Client: The target is the Knr4/Smi1-like domain-containing protein from Pseudoduganella lutea.

Target sequence: MPNDMKFSSPDRKITESDINSVEATIGLLFPSVLRRQYLQSNGGVPEPYVYEDACIDTVVCEFIPIISDRGRCTAVSMYQNLVLDKGIVFLSYFPFAIDGGGDYFFADCSTEIAEVSFFSGELRSLIPLSIGISEFWMKLKPE

Starting minibinder: SAEELASRIKIFPLGGGLGYLKFRGKFYIFDFGDLDSVRPLPRRLVRSMSRTEVEVSPSVKRTVFRRIMEIINA

Predicted structure:
């Protein structure tokens, strides 16, 4: 079960240098677990895809690429908009995935495990999932 | 407030004149040509859909929100 996650339709493959440039651009360092994710897959549609716990029941629509050759919005542009411009979360929070309803999952880059939180646009509040990004991946299940 | 909640709705295109959204952990689908067509959408059908919200008038959001509340309160 763990590590059986697959991503379809990722954006172009990226390098350590690409990630270093992103970090310099946004002023945020990725924890190694998140950096490894981007090296393995620059975004993509996850399988399995359902996230369900006591507080949240949703589908993960996409892991968001940090660099795109296809003219798509990137996690960098979303960080600049949501975090730097609108300030909906603390500066250490990076948006790495979007659910089926347009709400974002954030990784707290000030933590080694990249603790995951979900921002509910309906509630206008951040809901901590109290798990790191590796455990988040393992908790995704099929429908 | 109801107006405030309605304003927070994000509507996404699905093709064929259809839109969809999430409210209170549930998904709904509707025809832009018939806003009374709002109905539940099983989450298993919500996959690789657009991440780009459709800009709609406040009146569209209010109508869709009202219909959702009617479904919830039924």
């Amino acid at each position: 079960m763990p590590n059986d996650m697959k991503f379809s339709s990722p954006d172009r493959k990226i390098t350590e240098s690409d990630i270093n440039s992103v970090e310099a651009t946004i002023g945020l360092l990725f924890p190694s677990v998140l950096r490894r994710q981007y090296l393995q897959s620059n975004g993509g549609v996850p399988e399995p895809y359902v996230y369900e716990d006591a507080c949240i029941d949703t589908v993960v629509c996409e892991f968001i690429p940090i660099i795109s050759d296809r003219g798509r919005c990137t996690a960098v542009s979303m960080y600049q908009n949501l975090v730097l411009d609108k300030g909906i979360v603390f500066l250490s929070y990076f948006p790495f995935a979007i659910d089926g309803g347009g709400d974002y999952f954030f990784a707290d880059c000030s933590t080694e495990i990249a603790e995951v939180s979900f921002f509910s646009g309906e509630l206008r509040s951040l809901i901590p999932l109290s798990i790191g990004i590796s455990e988040f991946w393992m908790k995704l299940k099929p429908e | 407030s109801a107006e405030e909640l309605a304003s927070r709705i994000k509507i996404f295109p699905l093709g064929g004149g259809l839109g969809y959204l999430k409210f209170r952990g549930k998904f709904y689908i509707f025809d832009f040509g018939d806003l009374d067509s709002v109905r539940p959408l099983p989450r298993r059908l919500v996959r690789s859909m657009s991440r780009t919200e459709v800009e709609v008038s406040p009146s569209v959001k209010r109508t869709v929100f009202r219909r959702i509340m009617e479904i919830i309160n039924a």

All structures and binding outcomes here are computed predictions, not measurements.

What does the binder loop mutation Arg51Met do?

Consultant: The calculation is indifferent to it, so the starting design remains the reference. Arg51 forms a salt bridge with target Glu62, hydrogen-bonds to the Cys73 backbone and touches Ile98, but also lies near the target's positive Arg72. Methionine keeps only the Ile98 contact. Relief from repulsion may offset the lost polar bonds.

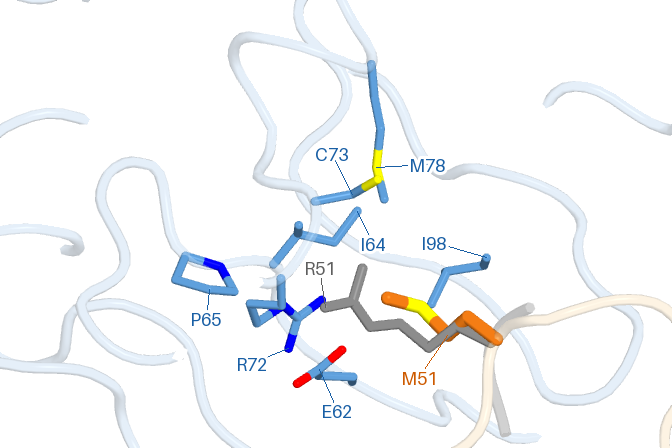
Arg51Met near target Glu62, Arg72 and Ile98, with the old side chain gray, the new one orange and target residues blue. Here and below, any dashes link polar atoms that lie close in one sampled model; some don't hold up in repeat predictions, and the text doesn't count them.

Client: What about Arg24Ala, in another binder loop?

Consultant: It is neither favored nor disfavored. The salt bridge to target Glu122 goes, but the hydrogen bond from the binder's backbone to that residue survives. The side chain's charge appears dispensable.

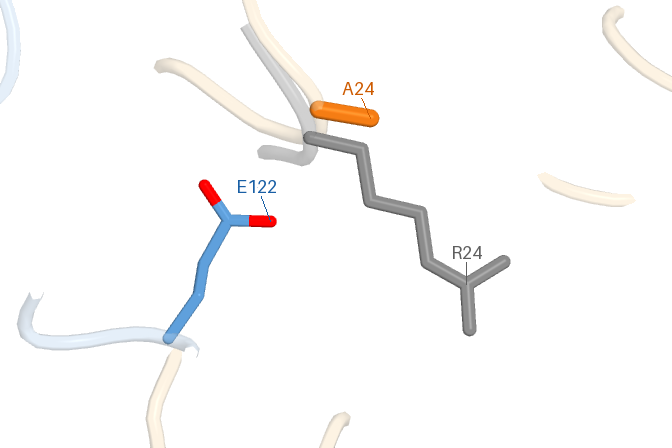
Arg24Ala beside target Glu122.

Client: And Lys10Gln, in the loop after the first helix?

Consultant: The calculation disfavors it. Lys10 lies against target Gly102, hydrogen-bonds to its backbone and pairs with Asp103. Glutamine only grazes this stretch. It can donate hydrogen bonds but is shorter and uncharged, which probably suits an acidic partner less well.

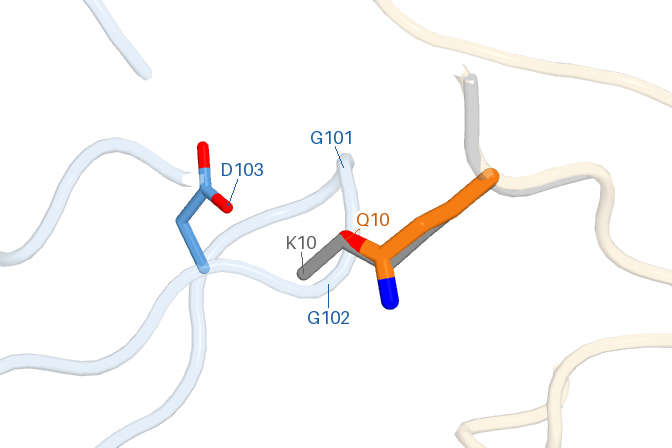
Lys10Gln with target Gly101, Gly102 and Asp103.

Client: How does Phe12Ala, on the first strand, fare?

Consultant: It is strongly disfavored, and the binder cannot be placed reliably on the target. Phe12 rests on target Gly101 and Gly102. Glycines leave their backbone exposed, offering a surface that a flat ring can cover and a methyl group presumably cannot.

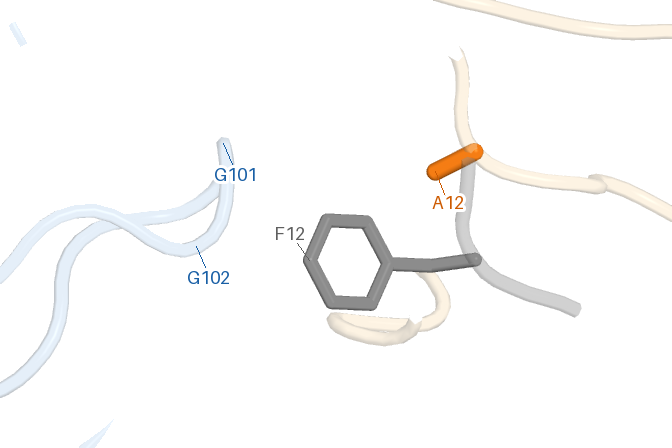
Phe12Ala with target Gly101 and Gly102.

Client: What happens with Lys10Gly?

Consultant: This candidate is disfavored. Glycine makes no lasting contact where lysine holds target Gly102 and Asp103. Binder Tyr20 gains a hydrogen bond to the target's Gly100 backbone, while binder Arg24 loses its salt bridge. Together with the glutamine result, this suggests a need for lysine's reach and charge.

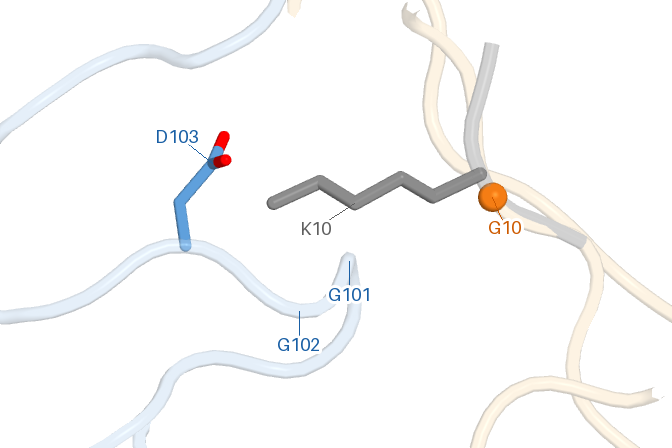
Lys10Gly with target Gly101, Gly102 and Asp103.

Client: And Arg51Leu?

Consultant: It comes out level with the reference. Leucine gives up arginine's polar bonds and its proximity to target Arg72, and sits against target Cys61 and Ile98. As with methionine, a nonpolar contact seems to serve equally well.

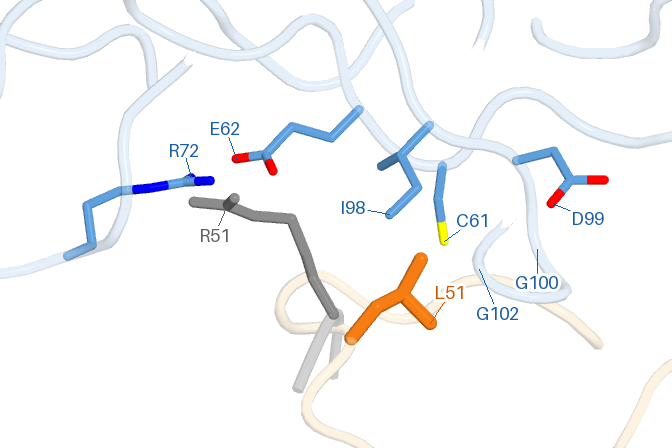
Arg51Leu among target Cys61, Glu62, Arg72 and Ile98.

Client: Suppose Leu5Lys and Arg8Asp in the first helix come with Phe23Lys on the second strand?

Consultant: The combination is disfavored. Asp8 turns a like-charge encounter with target Arg124 into a salt bridge, and Lys23 adds one to target Glu122. However, Arg8's hold on Glu122 goes, Lys5 brings positive charge near Arg124, and binder Glu4 ends up near Glu122. Binder Lys10 also loses its packing, and Arg24 its salt bridge. No single mutation can be blamed, but new charge pairs evidently don't guarantee a gain.

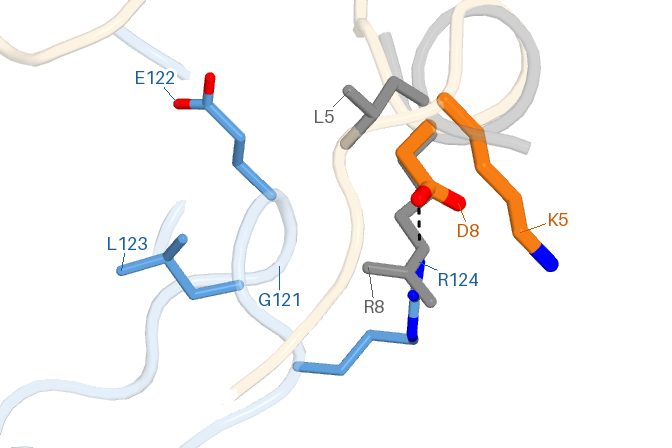
Arg8Asp and Leu5Lys near target Glu122 and Arg124.

Client: What about Arg43His, in the loop after the third strand?

Consultant: The calculation comes down heavily against it. Arg43 lies along target Val50 and Val59 and forms salt bridges with Glu52, Asp57 and Glu143, despite the nearby Lys141. Histidine, shorter and mostly neutral, merely touches Val59 and Glu143. Binder Lys10 and Val46 lose packing too, although Arg47 gains a hydrogen bond. Leaving the acidic cluster unpaired is the likely cost.

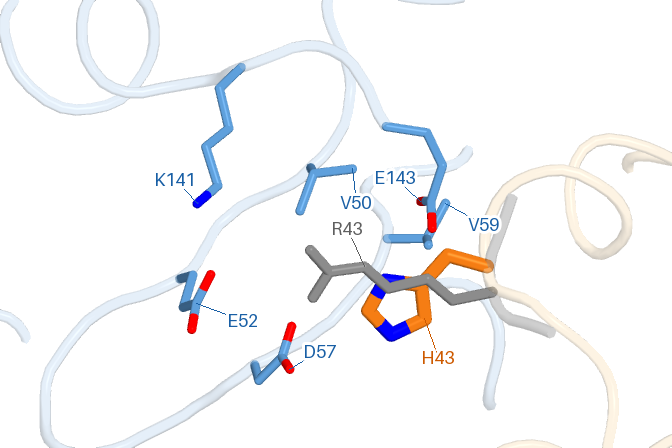
Arg43His among target Val50, Glu52, Asp57, Val59 and Glu143.

Client: And next door, Arg44Phe?

Consultant: The prediction is essentially unchanged. Arginine touches target Glu143 without a salt bridge, and phenylalanine does the same, so there seems to be little charge interaction to lose.

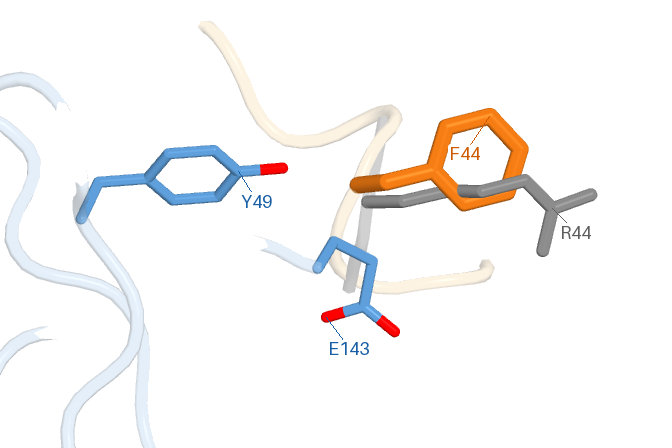
Arg44Phe near target Tyr49 and Glu143.

Client: What does Ile9Leu do, just after the first helix?

Consultant: It is favored by the calculation and becomes the reference. Neither side chain keeps steady contact with the target, so the contacts don't explain the gain. An effect on the binder's own packing is one possibility.

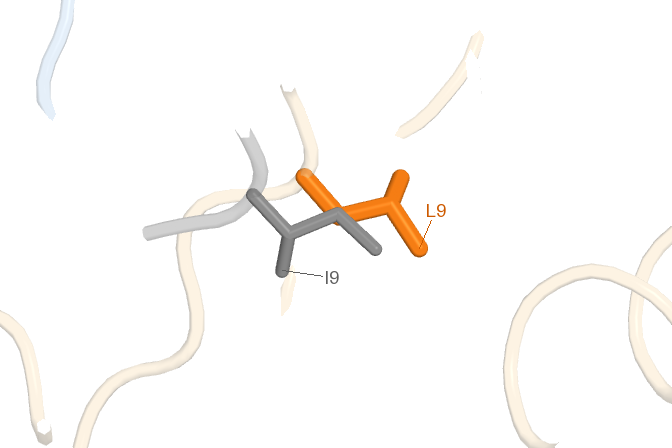
Ile9Leu, with no target residue close enough to be drawn.

Client: How about Gly25Tyr, in the loop after the second strand?

Consultant: The calculation favors it, and it joins Leu9 in the reference. Glycine only brushes target Asp57, whereas tyrosine lies against both Ile56 and Asp57, plausibly covering unused surface. Elsewhere, binder Arg47 gains a hydrogen bond to the target's Pro46 backbone, while Arg43 lets go of target Glu52 and Val46 of target Val59.

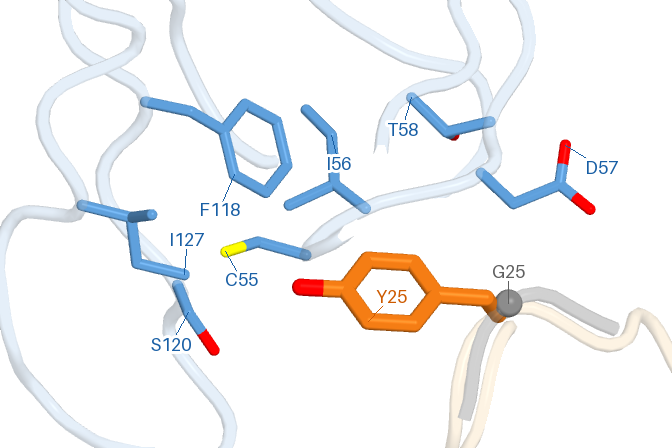
Gly25Tyr beside target Cys55, Ile56 and Asp57.

Client: What if Leu14Gln and Tyr20Met, on the first and second strands, are combined with Tyr25Asn?

Consultant: This set is favored, and all of it passes into the reference. Asn25 keeps the contacts with target Ile56 and Asp57 and adds hydrogen bonds to the backbone of Cys55 and Asp57, a job that suits a small amide. Position 14 stays clear of the target, and position 20 still just skims target Gly100.

Binder Arg43 regains target Glu52, though it is again near Lys141, and Val46 regains Val59. Meanwhile, binder Lys22 loses target Asp103, Arg24 its salt bridge, and Phe27 target Val59. Asn25 is a plausible contributor, but its effect isn't isolated.

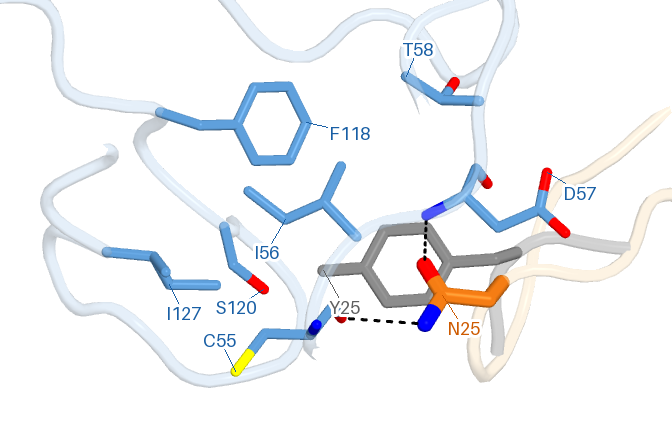
Tyr25Asn beside target Cys55, Ile56 and Asp57.

Client: And Lys22Arg on the second strand, with Arg24Leu and Arg47His in the loops?

Consultant: Together they are strongly disfavored. Arg22 keeps the salt bridge to target Asp99 and adds a hydrogen bond to Thr58, which binder Phe27 now touches too. Leu24 preserves its backbone bond. The visible loss is at position 47: arginine pairs with target Glu47, bonds to the Pro46 backbone and lies across Tyr49, Val59 and Cys61, whereas histidine retains only Tyr49. That makes Arg47His the main suspect, though the other mutations may contribute.

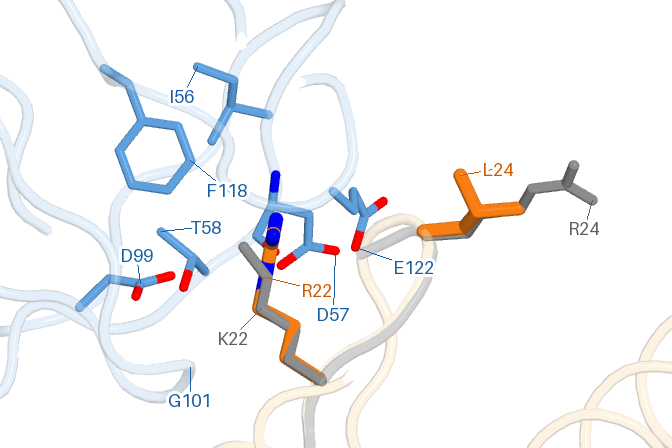
Lys22Arg and Arg24Leu near target Thr58, Asp99 and Glu122.

Client: What about Lys22Tyr and Arg51Lys, with Phe27Met on the third strand?

Consultant: The calculation disfavors this candidate by a wide margin and finds no dependable binding arrangement. In the reference, Lys22 pairs with target Asp99 and touches Gly101, Phe27 rests on Gly100, and Arg51 now contacts Cys61 and Gly100. Position 51 tolerates change in earlier candidates, so the lost charge at 22 or ring at 27 seems likelier to matter, but they can't be separated.

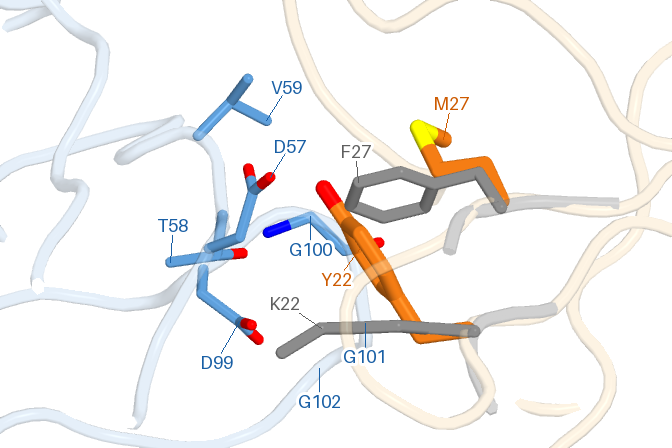
Lys22Tyr and Phe27Met, laid onto the reference pose, near target Asp99, Gly100 and Gly101.

Client: How does Leu5Phe fare, back in the first helix?

Consultant: It makes no real difference. Phenylalanine settles against target Glu122, which leucine hardly reaches, but binder Arg8 loses its packing there. One contact may simply replace another.

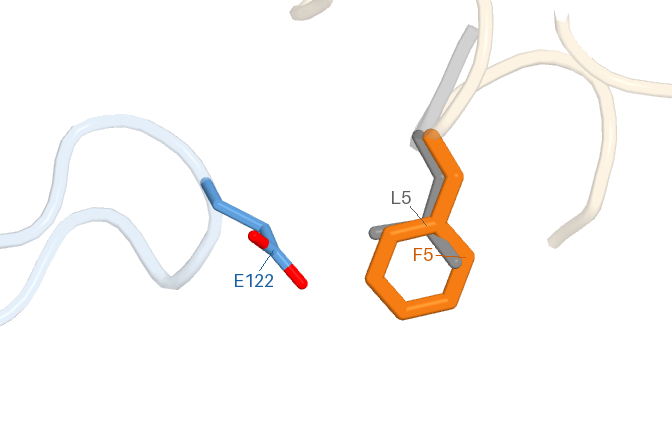
Leu5Phe beside target Glu122.

Client: And Arg44Ser?

Consultant: The calculation has no preference. Serine still touches target Glu143, and binder Arg43 is no longer close to target Lys141. With charged, aromatic and small polar residues performing alike, position 44 looks permissive.

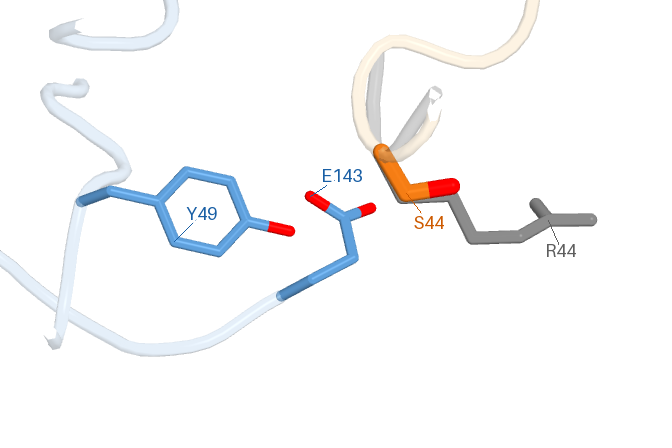
Arg44Ser near target Tyr49 and Glu143.

Client: What does Arg43Ala do?

Consultant: It is heavily disfavored, leaving no trustworthy placement of the binder. Alanine lacks both the length to lie along target Val50 and Val59 and the charge to pair with Glu52, Asp57 and Glu143. Like the histidine result, this points to Arg43 as an anchor.

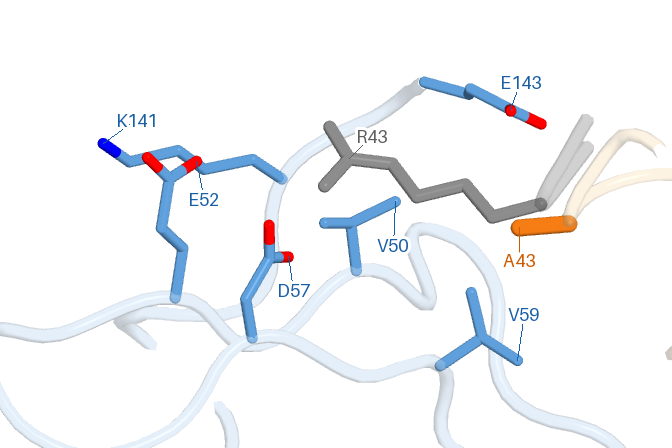
Arg43Ala among target Val50, Glu52, Asp57, Val59 and Glu143.

Client: And Phe12Asn?

Consultant: The calculation disfavors it. Asparagine only grazes target Gly101, which the ring covers. Binder Arg47 loses target Cys61, and Arg51 shifts from target Gly100 to Ile98. Since alanine is disfavored too, a broad nonpolar face is probably what counts here.

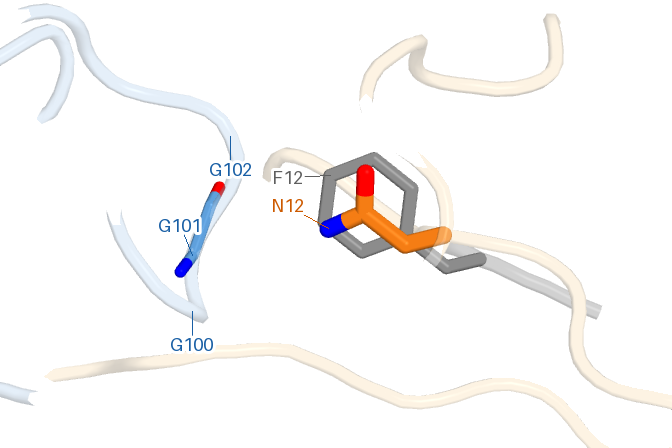
Phe12Asn with target Gly100, Gly101 and Gly102.

Client: What about Arg8Thr?

Consultant: It ties with the reference. Threonine still touches target Glu122 but gives up the hydrogen bond to its backbone and the contact with Arg124. Removing the like-charge repulsion from Arg124 may compensate.

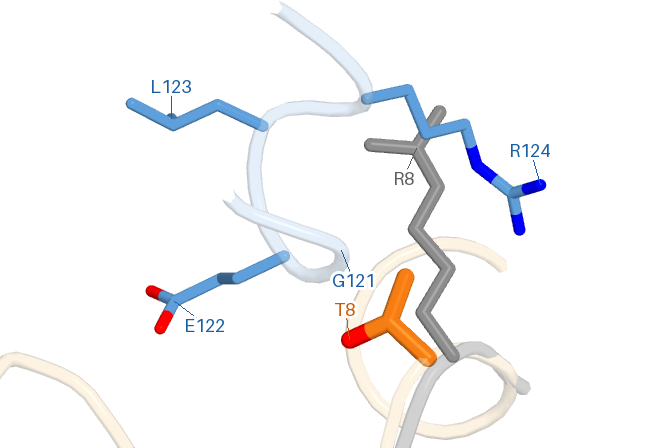
Arg8Thr near target Glu122 and Arg124.

Client: Which design comes out best overall?

Consultant: The one carrying Ile9Leu, Leu14Gln, Tyr20Met and Gly25Asn, the last reached by way of tyrosine. The calculation favors it strongly over the start and models its interface with confidence.

Final sequence: SAEELASRLKIFPQGGGLGMLKFRNKFYIFDFGDLDSVRPLPRRLVRSMSRTEVEVSPSVKRTVFRRIMEIINA

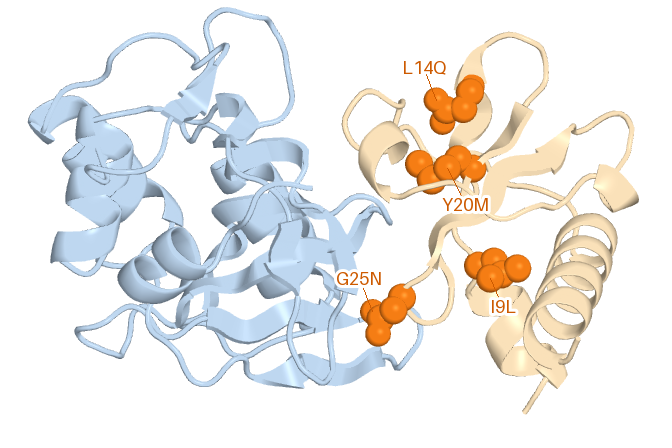
The final complex, with the target pale blue, the binder pale orange and side chains that differ from the start as orange spheres.

Client: So what does this target want from a binder?

Consultant: The predictions favor long, positive side chains at its acidic sites and flat cover for its glycines. The clearest cases are binder Arg43 in the cluster of target Glu52, Asp57 and Glu143, Lys10 at target Gly102 and Asp103, and Phe12 over target Gly101. Binder Arg47 at target Glu47, Lys22 at Asp99 and Phe27 on Gly100 also look worth keeping, though that evidence comes from combined mutations.

At binder position 25, the predictions favor a side chain that engages target Ile56 and Asp57, with the backbone-bonding asparagine present in the best design. They also prefer leucine at 9, for reasons the contacts don't reveal. Binder positions 5, 8, 24, 44 and 51 tolerate the single mutations tried, without gain.

The changes to avoid are shortening or neutralizing Arg43 or Lys10, replacing the Phe12 ring with something small, and remodelling several charges around target Glu122 and Arg124 at once on the assumption that new salt bridges will improve predicted binding.